Student: The target is an SRPBCC family protein with this sequence: MPRVERKIEIDAARGNVFEILDDTHMGPKWNLAATEVNEISEGKFAVKSTVGDFTTIRTETIENEKISLKIEGGIFTSMGYILTPKGDKVEATIWGEFDDEKNEKLLLKAGEILLESLKRYAEFLEVGGNPEDFNKKQITVAP

The starting design is a 65-residue minibinder: EEFTAEDYDAMMEEIRKVAKTVPEGDEEEAAKRIVDKYPPPNSETYDFLLDEAIVFLYLLSLQKQ

Here is the predicted structure of the unmutated complex.
Amino acid sequence: MPRVERKIEIDAARGNVFEILDDTHMGPKWNLAATEVNEISEGKFAVKSTVGDFTTIRTETIENEKISLKIEGGIFTSMGYILTPKGDKVEATIWGEFDDEKNEKLLLKAGEILLESLKRYAEFLEVGGNPEDFNKKQITVAP
Amino acid sequence: EEFTAEDYDAMMEEIRKVAKTVPEGDEEEAAKRIVDKYPPPNSETYDFLLDEAIVFLYLLSLQKQ
């Protein structure tokens, strides 16, 4: 099974980053791809996205460390996040599995976009930002 | 100039339209032409927007098949 992996350093508490990832309803707030999520059953969500609709199923949760998902109807067949302490910051690793090897380069970029989206929101909250003031579409990346 | 949420929505609407007709192999070049219309405040923001445009354009173009 082809697989991609990307890493990013986030200047936020590991537990706070985990809570963002663990709450699937929060996804549309920070995830540039997600527009709406609806729970079908415990741990299973219908996701409306900018690139099509798919279903996520939570397959593994290790508090503050790991979240894994099975995906139905998406280009990834499975994906997840791993949070590793790095001093007073956290390293977030995203991984994804998919069918067609020719999509590897594209999906490496997709992973980077998802990690940057997570970083932007997590760091905004870490410095006391109010969730109601966050607009994921107002994009600025620091030099 | 600041890159606004309104700019984002306009850029994404163009991506959706182009994805319907973009020839296979032309996705990256088409994405660049779209993003170049919305000059961001710095090169790091430009690179991120370009990567996003490429990914979304490609994924949307796959659905037309």

Where do they meet?

Tutor: The binder's helix 3 lies against the target's helical residues Leu106, Lys109, Ala110 and Ile113, and against target loops carrying Leu32, Thr50, Val51 and Ile75. Binder helix 1 and the start of helix 3 meet the target's tail, from Lys137 to Pro143. Every structure and binding change here is a computed prediction rather than an experimental observation.

Student: The first trial is Leu59Glu, in binder helix 3. What happens?

Tutor: Leu59 rests against target Val51, Ile75 and Leu106. With glutamate, predicted binding is weaker than for the starting design. Glu59 keeps Val51 and Ile75 but loses Leu106, and its charge probably suits these nonpolar neighbours poorly.

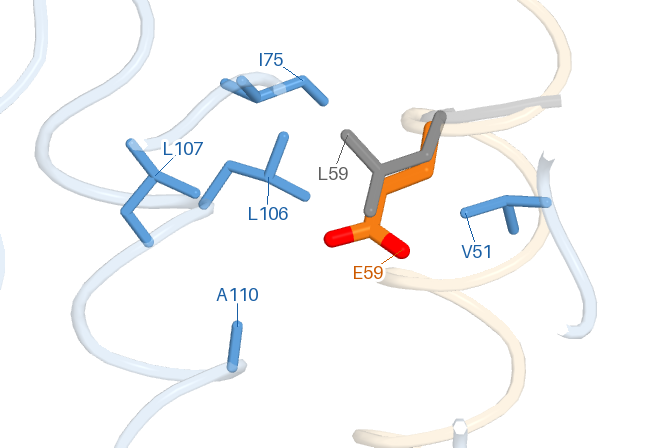
Leu59Glu, with the old side chain gray, the new one orange, and target residues including Val51, Ile75 and Leu106 blue. These views use one predicted model apiece and draw its polar contacts as dashes; a bond that most other predictions lack is treated as absent in the text.

Student: What about Thr4Trp/Ala5Tyr?

Tutor: Binder Thr4, in a loop, grazes target Lys137, while Ala5 in helix 1 sits against it. The pair comes out far behind in the prediction. Trp4 only brushes target Gln138, Tyr5 stays on Lys137, and binder Tyr8 loses target Leu32. The added bulk may shift helix 1, though neither substitution can be blamed separately.

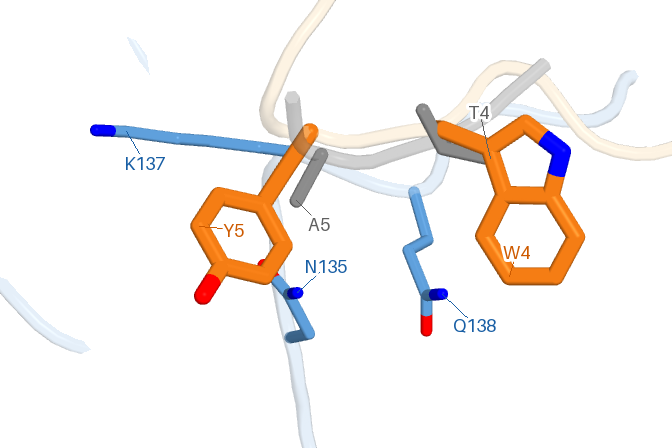
Thr4Trp/Ala5Tyr beside target Asn135, Lys137 and Gln138.

Student: And Tyr8Ala, further along helix 1?

Tutor: Tyr8 spans target Leu32, Lys137 and Ile139. The variant is far inferior by the score. Alanine reaches only Lys137, and binder Glu44 loses target Val141 and Pro143. New contacts elsewhere do not compensate, which suggests that the large ring helps seat the binder between the target's Leu32 loop and tail.

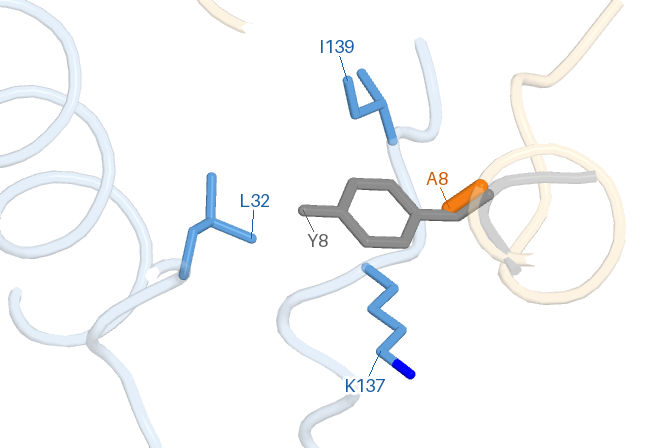
Tyr8Ala with target Leu32, Lys137 and Ile139.

Student: How does Ala5Arg/Leu60Phe fare?

Tutor: Binder Ala5 touches target Lys137, and Leu60, in helix 3, touches target Val51. Predicted binding is much weaker. The binder cannot be placed reliably, so there are no contacts to explain the loss or to separate the substitutions.

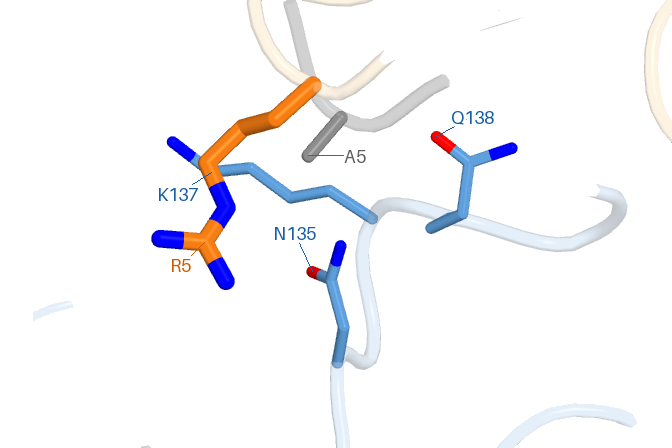
Ala5Arg near target Asn135, Lys137 and Gln138.

Student: What comes of Thr4Ser/Asp9Trp?

Tutor: Thr4 skims target Lys137, while Asp9 in helix 1 forms a salt bridge with it, a pairing of opposite charges. This design falls far behind in the prediction. Both new residues merely graze the lysine, and binder Tyr8 loses target Leu32. The missing salt bridge is a plausible cause, although the serine may contribute.

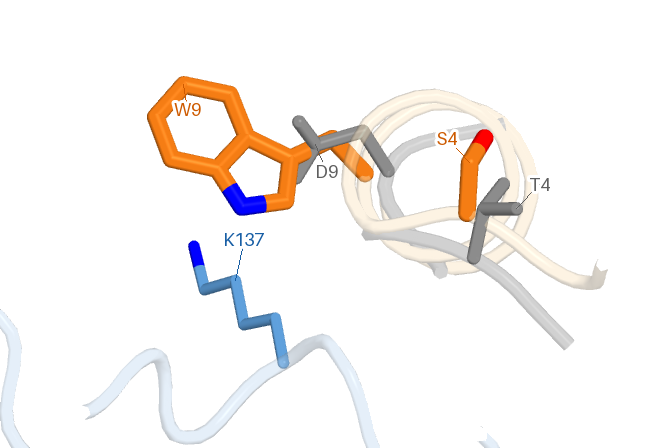
Thr4Ser/Asp9Trp beside target Lys137.

Student: What does Met12Val do?

Tutor: Met12, in helix 1, has no consistent contact with the target. Predicted binding is about unchanged, and the substitution is not kept. Val12 lightly touches target Thr50, probably too little to matter.

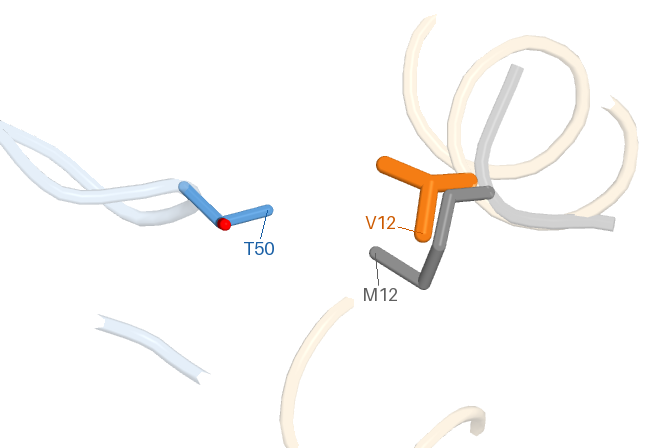
Met12Val near target Thr50.

Student: Back in helix 3, what about Leu59Gln?

Tutor: This again replaces the leucine lying against target Val51, Ile75 and Leu106. It is inferior by the score, and Gln59 retains only Val51. Glutamine is neutral, so charge alone cannot explain both results here. Lost nonpolar packing is the likelier common cause.

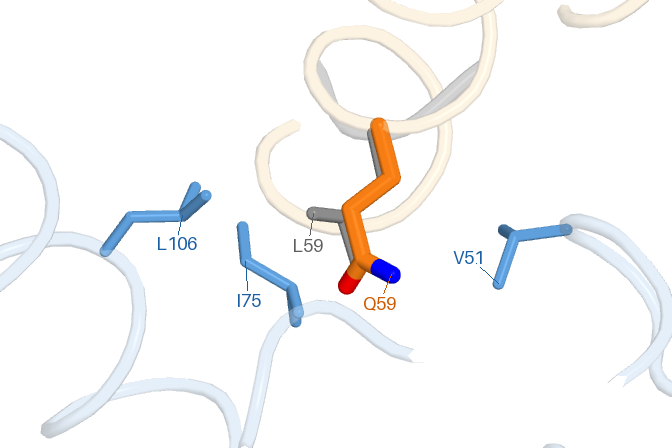
Leu59Gln with target Val51, Ile75 and Leu106.

Student: And Tyr8Thr/Phe48Met?

Tutor: Binder Tyr8 meets target Leu32, Lys137 and Ile139. Phe48, in helix 3, nestles among target Leu32, Ile113, Glu116, Ile139 and Val141. Predicted binding is far weaker, and no dependable arrangement of the complex emerges. Removing both rings may strip out central packing, but the methionine's own effect is unknown.

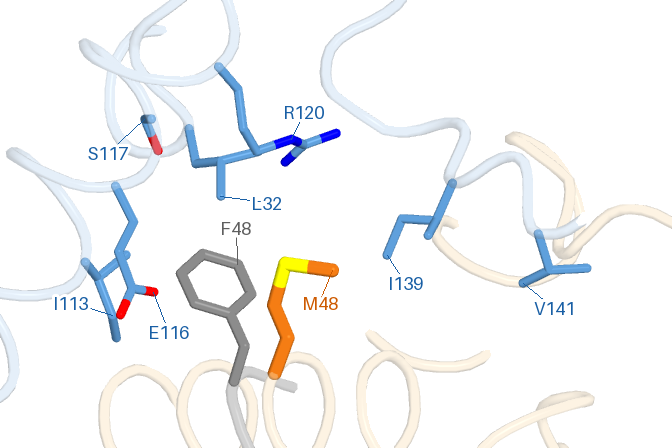
Phe48Met among target residues including Leu32, Ile113, Glu116, Ile139 and Val141.

Student: How about Phe48Val/Leu49Lys?

Tutor: Phe48 fills that same pocket, and its binder neighbour Leu49 leans on target Ile139. The pair comes out behind in the prediction. Lys49 still contacts Ile139, but Val48 only brushes target Arg120 and Ile139, and binder Tyr8 and Thr45 both lose Ile139. A new salt bridge from binder Glu52 to Arg120 does not make up the difference. Valine may be too small for the pocket, though the lysine could also cost something.

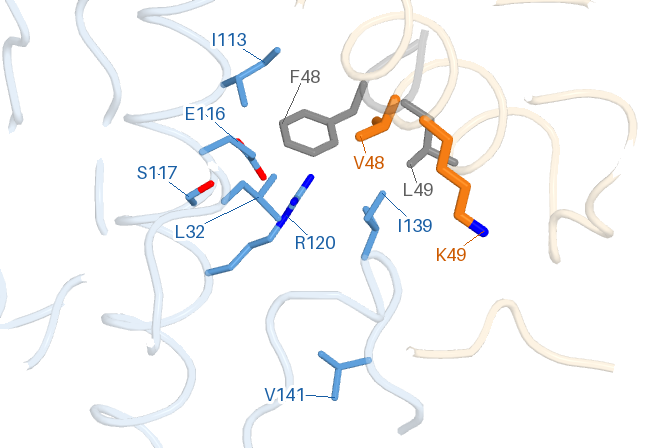
Phe48Val/Leu49Lys with target residues including Leu32, Ile113, Arg120 and Ile139.

Student: What happens with Leu59Val/Leu62Phe?

Tutor: Binder Leu59 contacts target Val51, Ile75 and Leu106, while Leu62, a helical turn later, just reaches Ile75. Predicted binding is weaker. Val59 holds only Val51, and Phe62 finds no steady partner. That fits a need for leucine's reach at position 59, without isolating it.

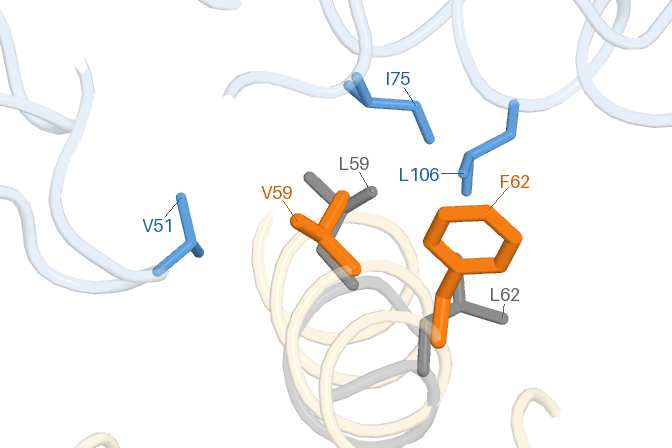
Leu59Val/Leu62Phe beside target Val51, Ile75 and Leu106.

Student: And Leu60Glu?

Tutor: Leu60 lies against target Val51. The variant is about level by the score and is not carried forward. Glu60 skirts target Thr50 and Val51, so this position may be peripheral enough for a charge to stay in water.

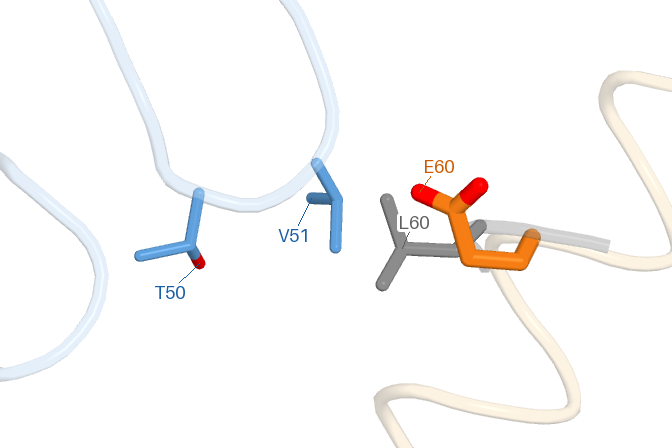
Leu60Glu near target Thr50 and Val51.

Student: What does Val55Gln do?

Tutor: Val55, midway along helix 3, is surrounded by target Leu106, Lys109, Ala110 and Ile113. Predicted binding becomes much weaker. Gln55 keeps all those neighbours, although binder Phe56 loses target Ala33, so the contacts alone explain little. Probably a longer, polar side chain is costly to bury where a compact hydrocarbon fits.

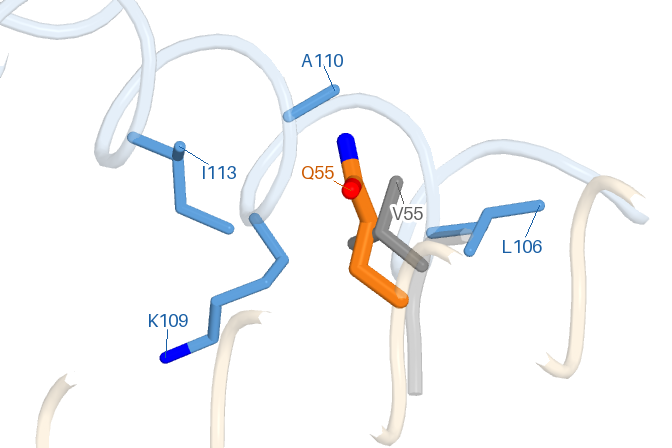
Val55Gln among target Leu106, Lys109, Ala110 and Ile113.

Student: And next door, Ile54Glu?

Tutor: Ile54 makes only glancing contact with target Leu106. This variant comes out ahead in the prediction and replaces the starting design as the running best. Glu54 forms a salt bridge with target Lys109. Binder Asp51, already paired with that lysine, now also rests against it, and binder Tyr58 meets target Asn103. The likely gain is that an underused nonpolar side chain becomes a partner for a nearby positive charge.

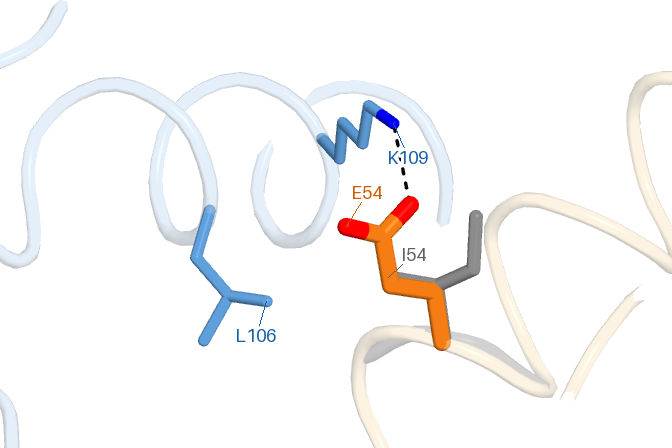
Ile54Glu with target Leu106 and Lys109.

Student: With Glu54 in place, what about Glu52Val/Gln63Leu?

Tutor: In helix 3, binder Glu52 grazes target Leu32, Ile113 and Ile139, and Gln63 hydrogen-bonds to the backbone of target Val51. The pair is superior by the score and becomes the running best. Val52 settles against Ile113, Leu63 trades the hydrogen bond for nonpolar contact with Val51, and binder Phe56 gains target Leu32 and Thr50. Removing a charge from a greasy patch plausibly helps, but the trial does not separate the substitutions.

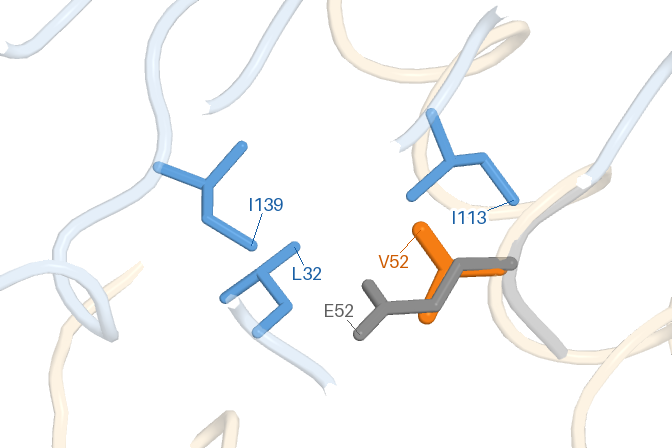
Glu52Val beside target Leu32, Ile113 and Ile139.

Student: From that design, how does Phe56Trp/Tyr58Phe fare?

Tutor: Binder Phe56 covers target Leu32, Ala33, Thr50 and Val51. Binder Tyr58 touches target Leu106 and Asn103, hydrogen-bonding to the latter. The prediction is roughly a tie, so the running best stands. Trp56 adds target Ile113 and hydrogen-bonds to Thr50, while Phe58 adds target Ile75 but gives up its hydrogen bond. Binder Glu54 and Leu59 also lose some packing, so gains and losses may cancel.

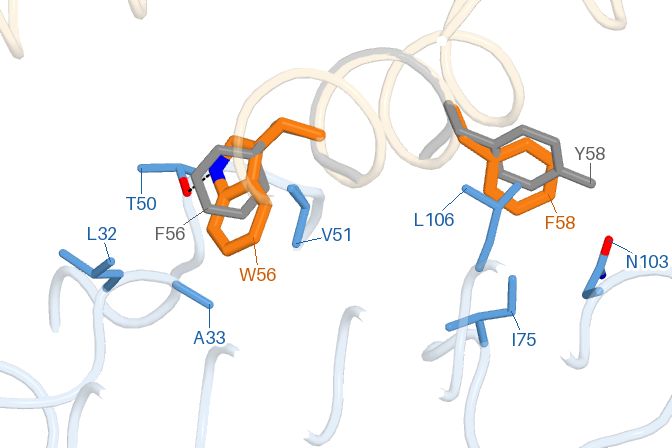
Phe56Trp/Tyr58Phe with target residues including Leu32, Thr50, Ile75 and Asn103.

Student: What about Leu63Ala?

Tutor: Leu63 sits against target Val51. Predicted binding hardly changes, and leucine stays. Ala63 has no lasting target contact, so the leucine's packing seems dispensable. This points toward Val52 in the earlier pair, although removing Gln63 might also matter.

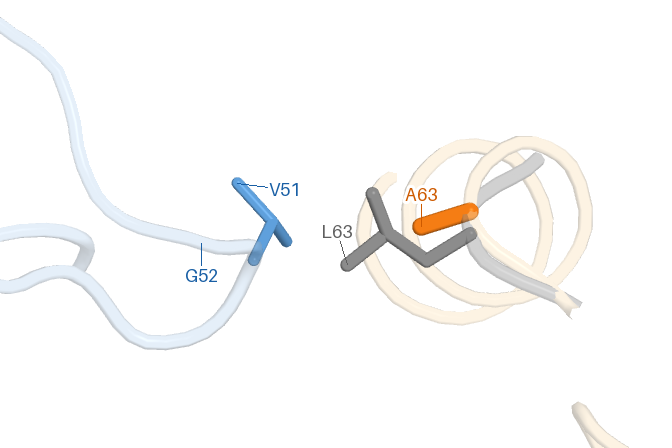
Leu63Ala near target Val51 and Gly52.

Student: And Tyr8Glu?

Tutor: Tyr8 still links target Leu32, Lys137 and Ile139. The variant is far inferior to the running best by the score, with no trustworthy placement of the binder. Glutamate might seem a match for the lysine, but like alanine and threonine it lacks the broad ring that the nonpolar neighbours probably need.

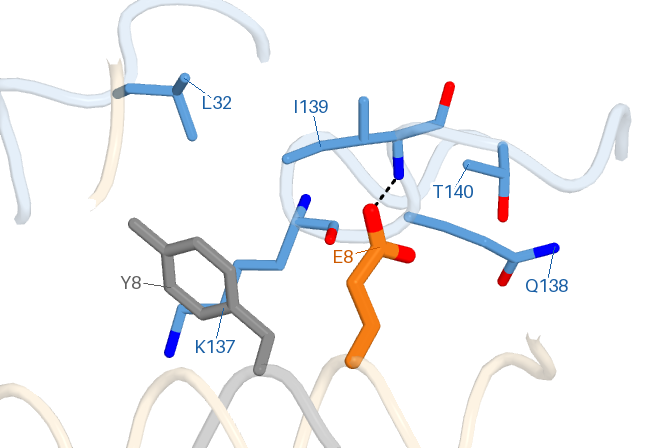
Tyr8Glu with target residues including Leu32, Lys137 and Ile139.

Student: What does Asp9Pro do?

Tutor: Asp9 makes the salt bridge to target Lys137. Predicted binding is weaker than for the running best. Pro9 has no stable target contact, although binder Phe3 and Ala5 gain backbone hydrogen bonds to target Gln138. As with tryptophan here, losing the charge pair is a likely cost, and proline may also distort helix 1.

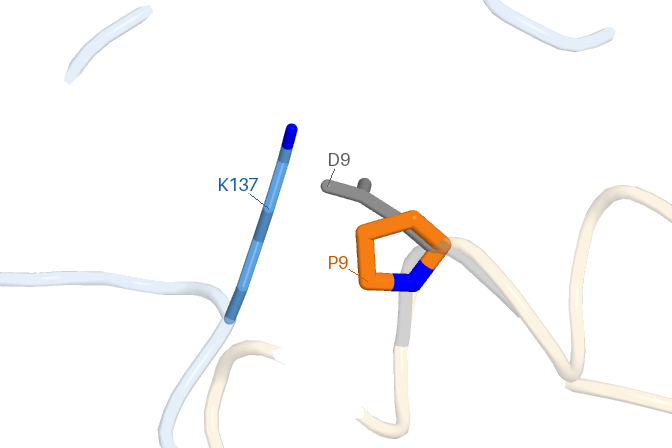
Asp9Pro beside target Lys137.

Student: Which design is best overall?

Tutor: The one carrying Glu52Val/Ile54Glu/Gln63Leu, which has a confidently modelled interface and far stronger predicted binding than the start: EEFTAEDYDAMMEEIRKVAKTVPEGDEEEAAKRIVDKYPPPNSETYDFLLDVAEVFLYLLSLLKQ

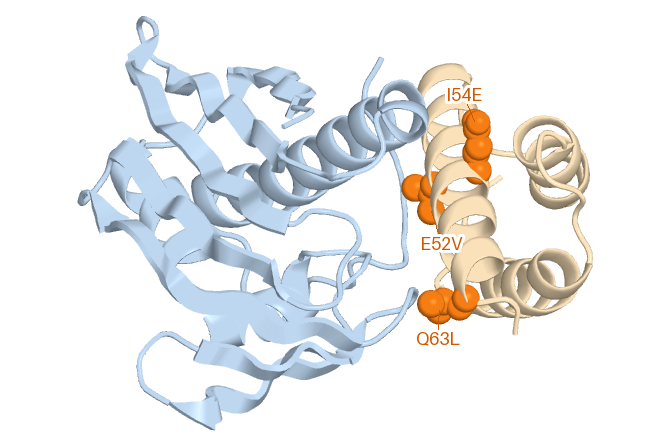
The whole final complex, with the target pale blue, the binder pale orange, and the Glu52Val/Ile54Glu/Gln63Leu side chains as orange spheres.

Student: So what does this target want from a binder?

Tutor: The predictions favor a nonpolar core with acidic residues at its edges. Binder Tyr8, and probably Phe48, supply large rings against target Leu32 and Ile139. Compact Val55 fits against the target helix around Ala110, Leu59 reaches across target Val51, Ile75 and Leu106, and Val52 appears to suit target Ile113. At the edges, binder Asp9 pairs with target Lys137, and binder Asp51 and Glu54 with target Lys109.

Binder positions 56 and 58 tolerate a joint exchange for other aromatics, and positions 12, 60 and 63 each accept the single substitution tried. The predictions argue against polar side chains at 55 or 59, removing the ring at 8, and giving up the acid at 9. Less certainly, since the evidence comes from paired substitutions, they also disfavor shrinking Phe48 or adding bulk at positions 4 and 5.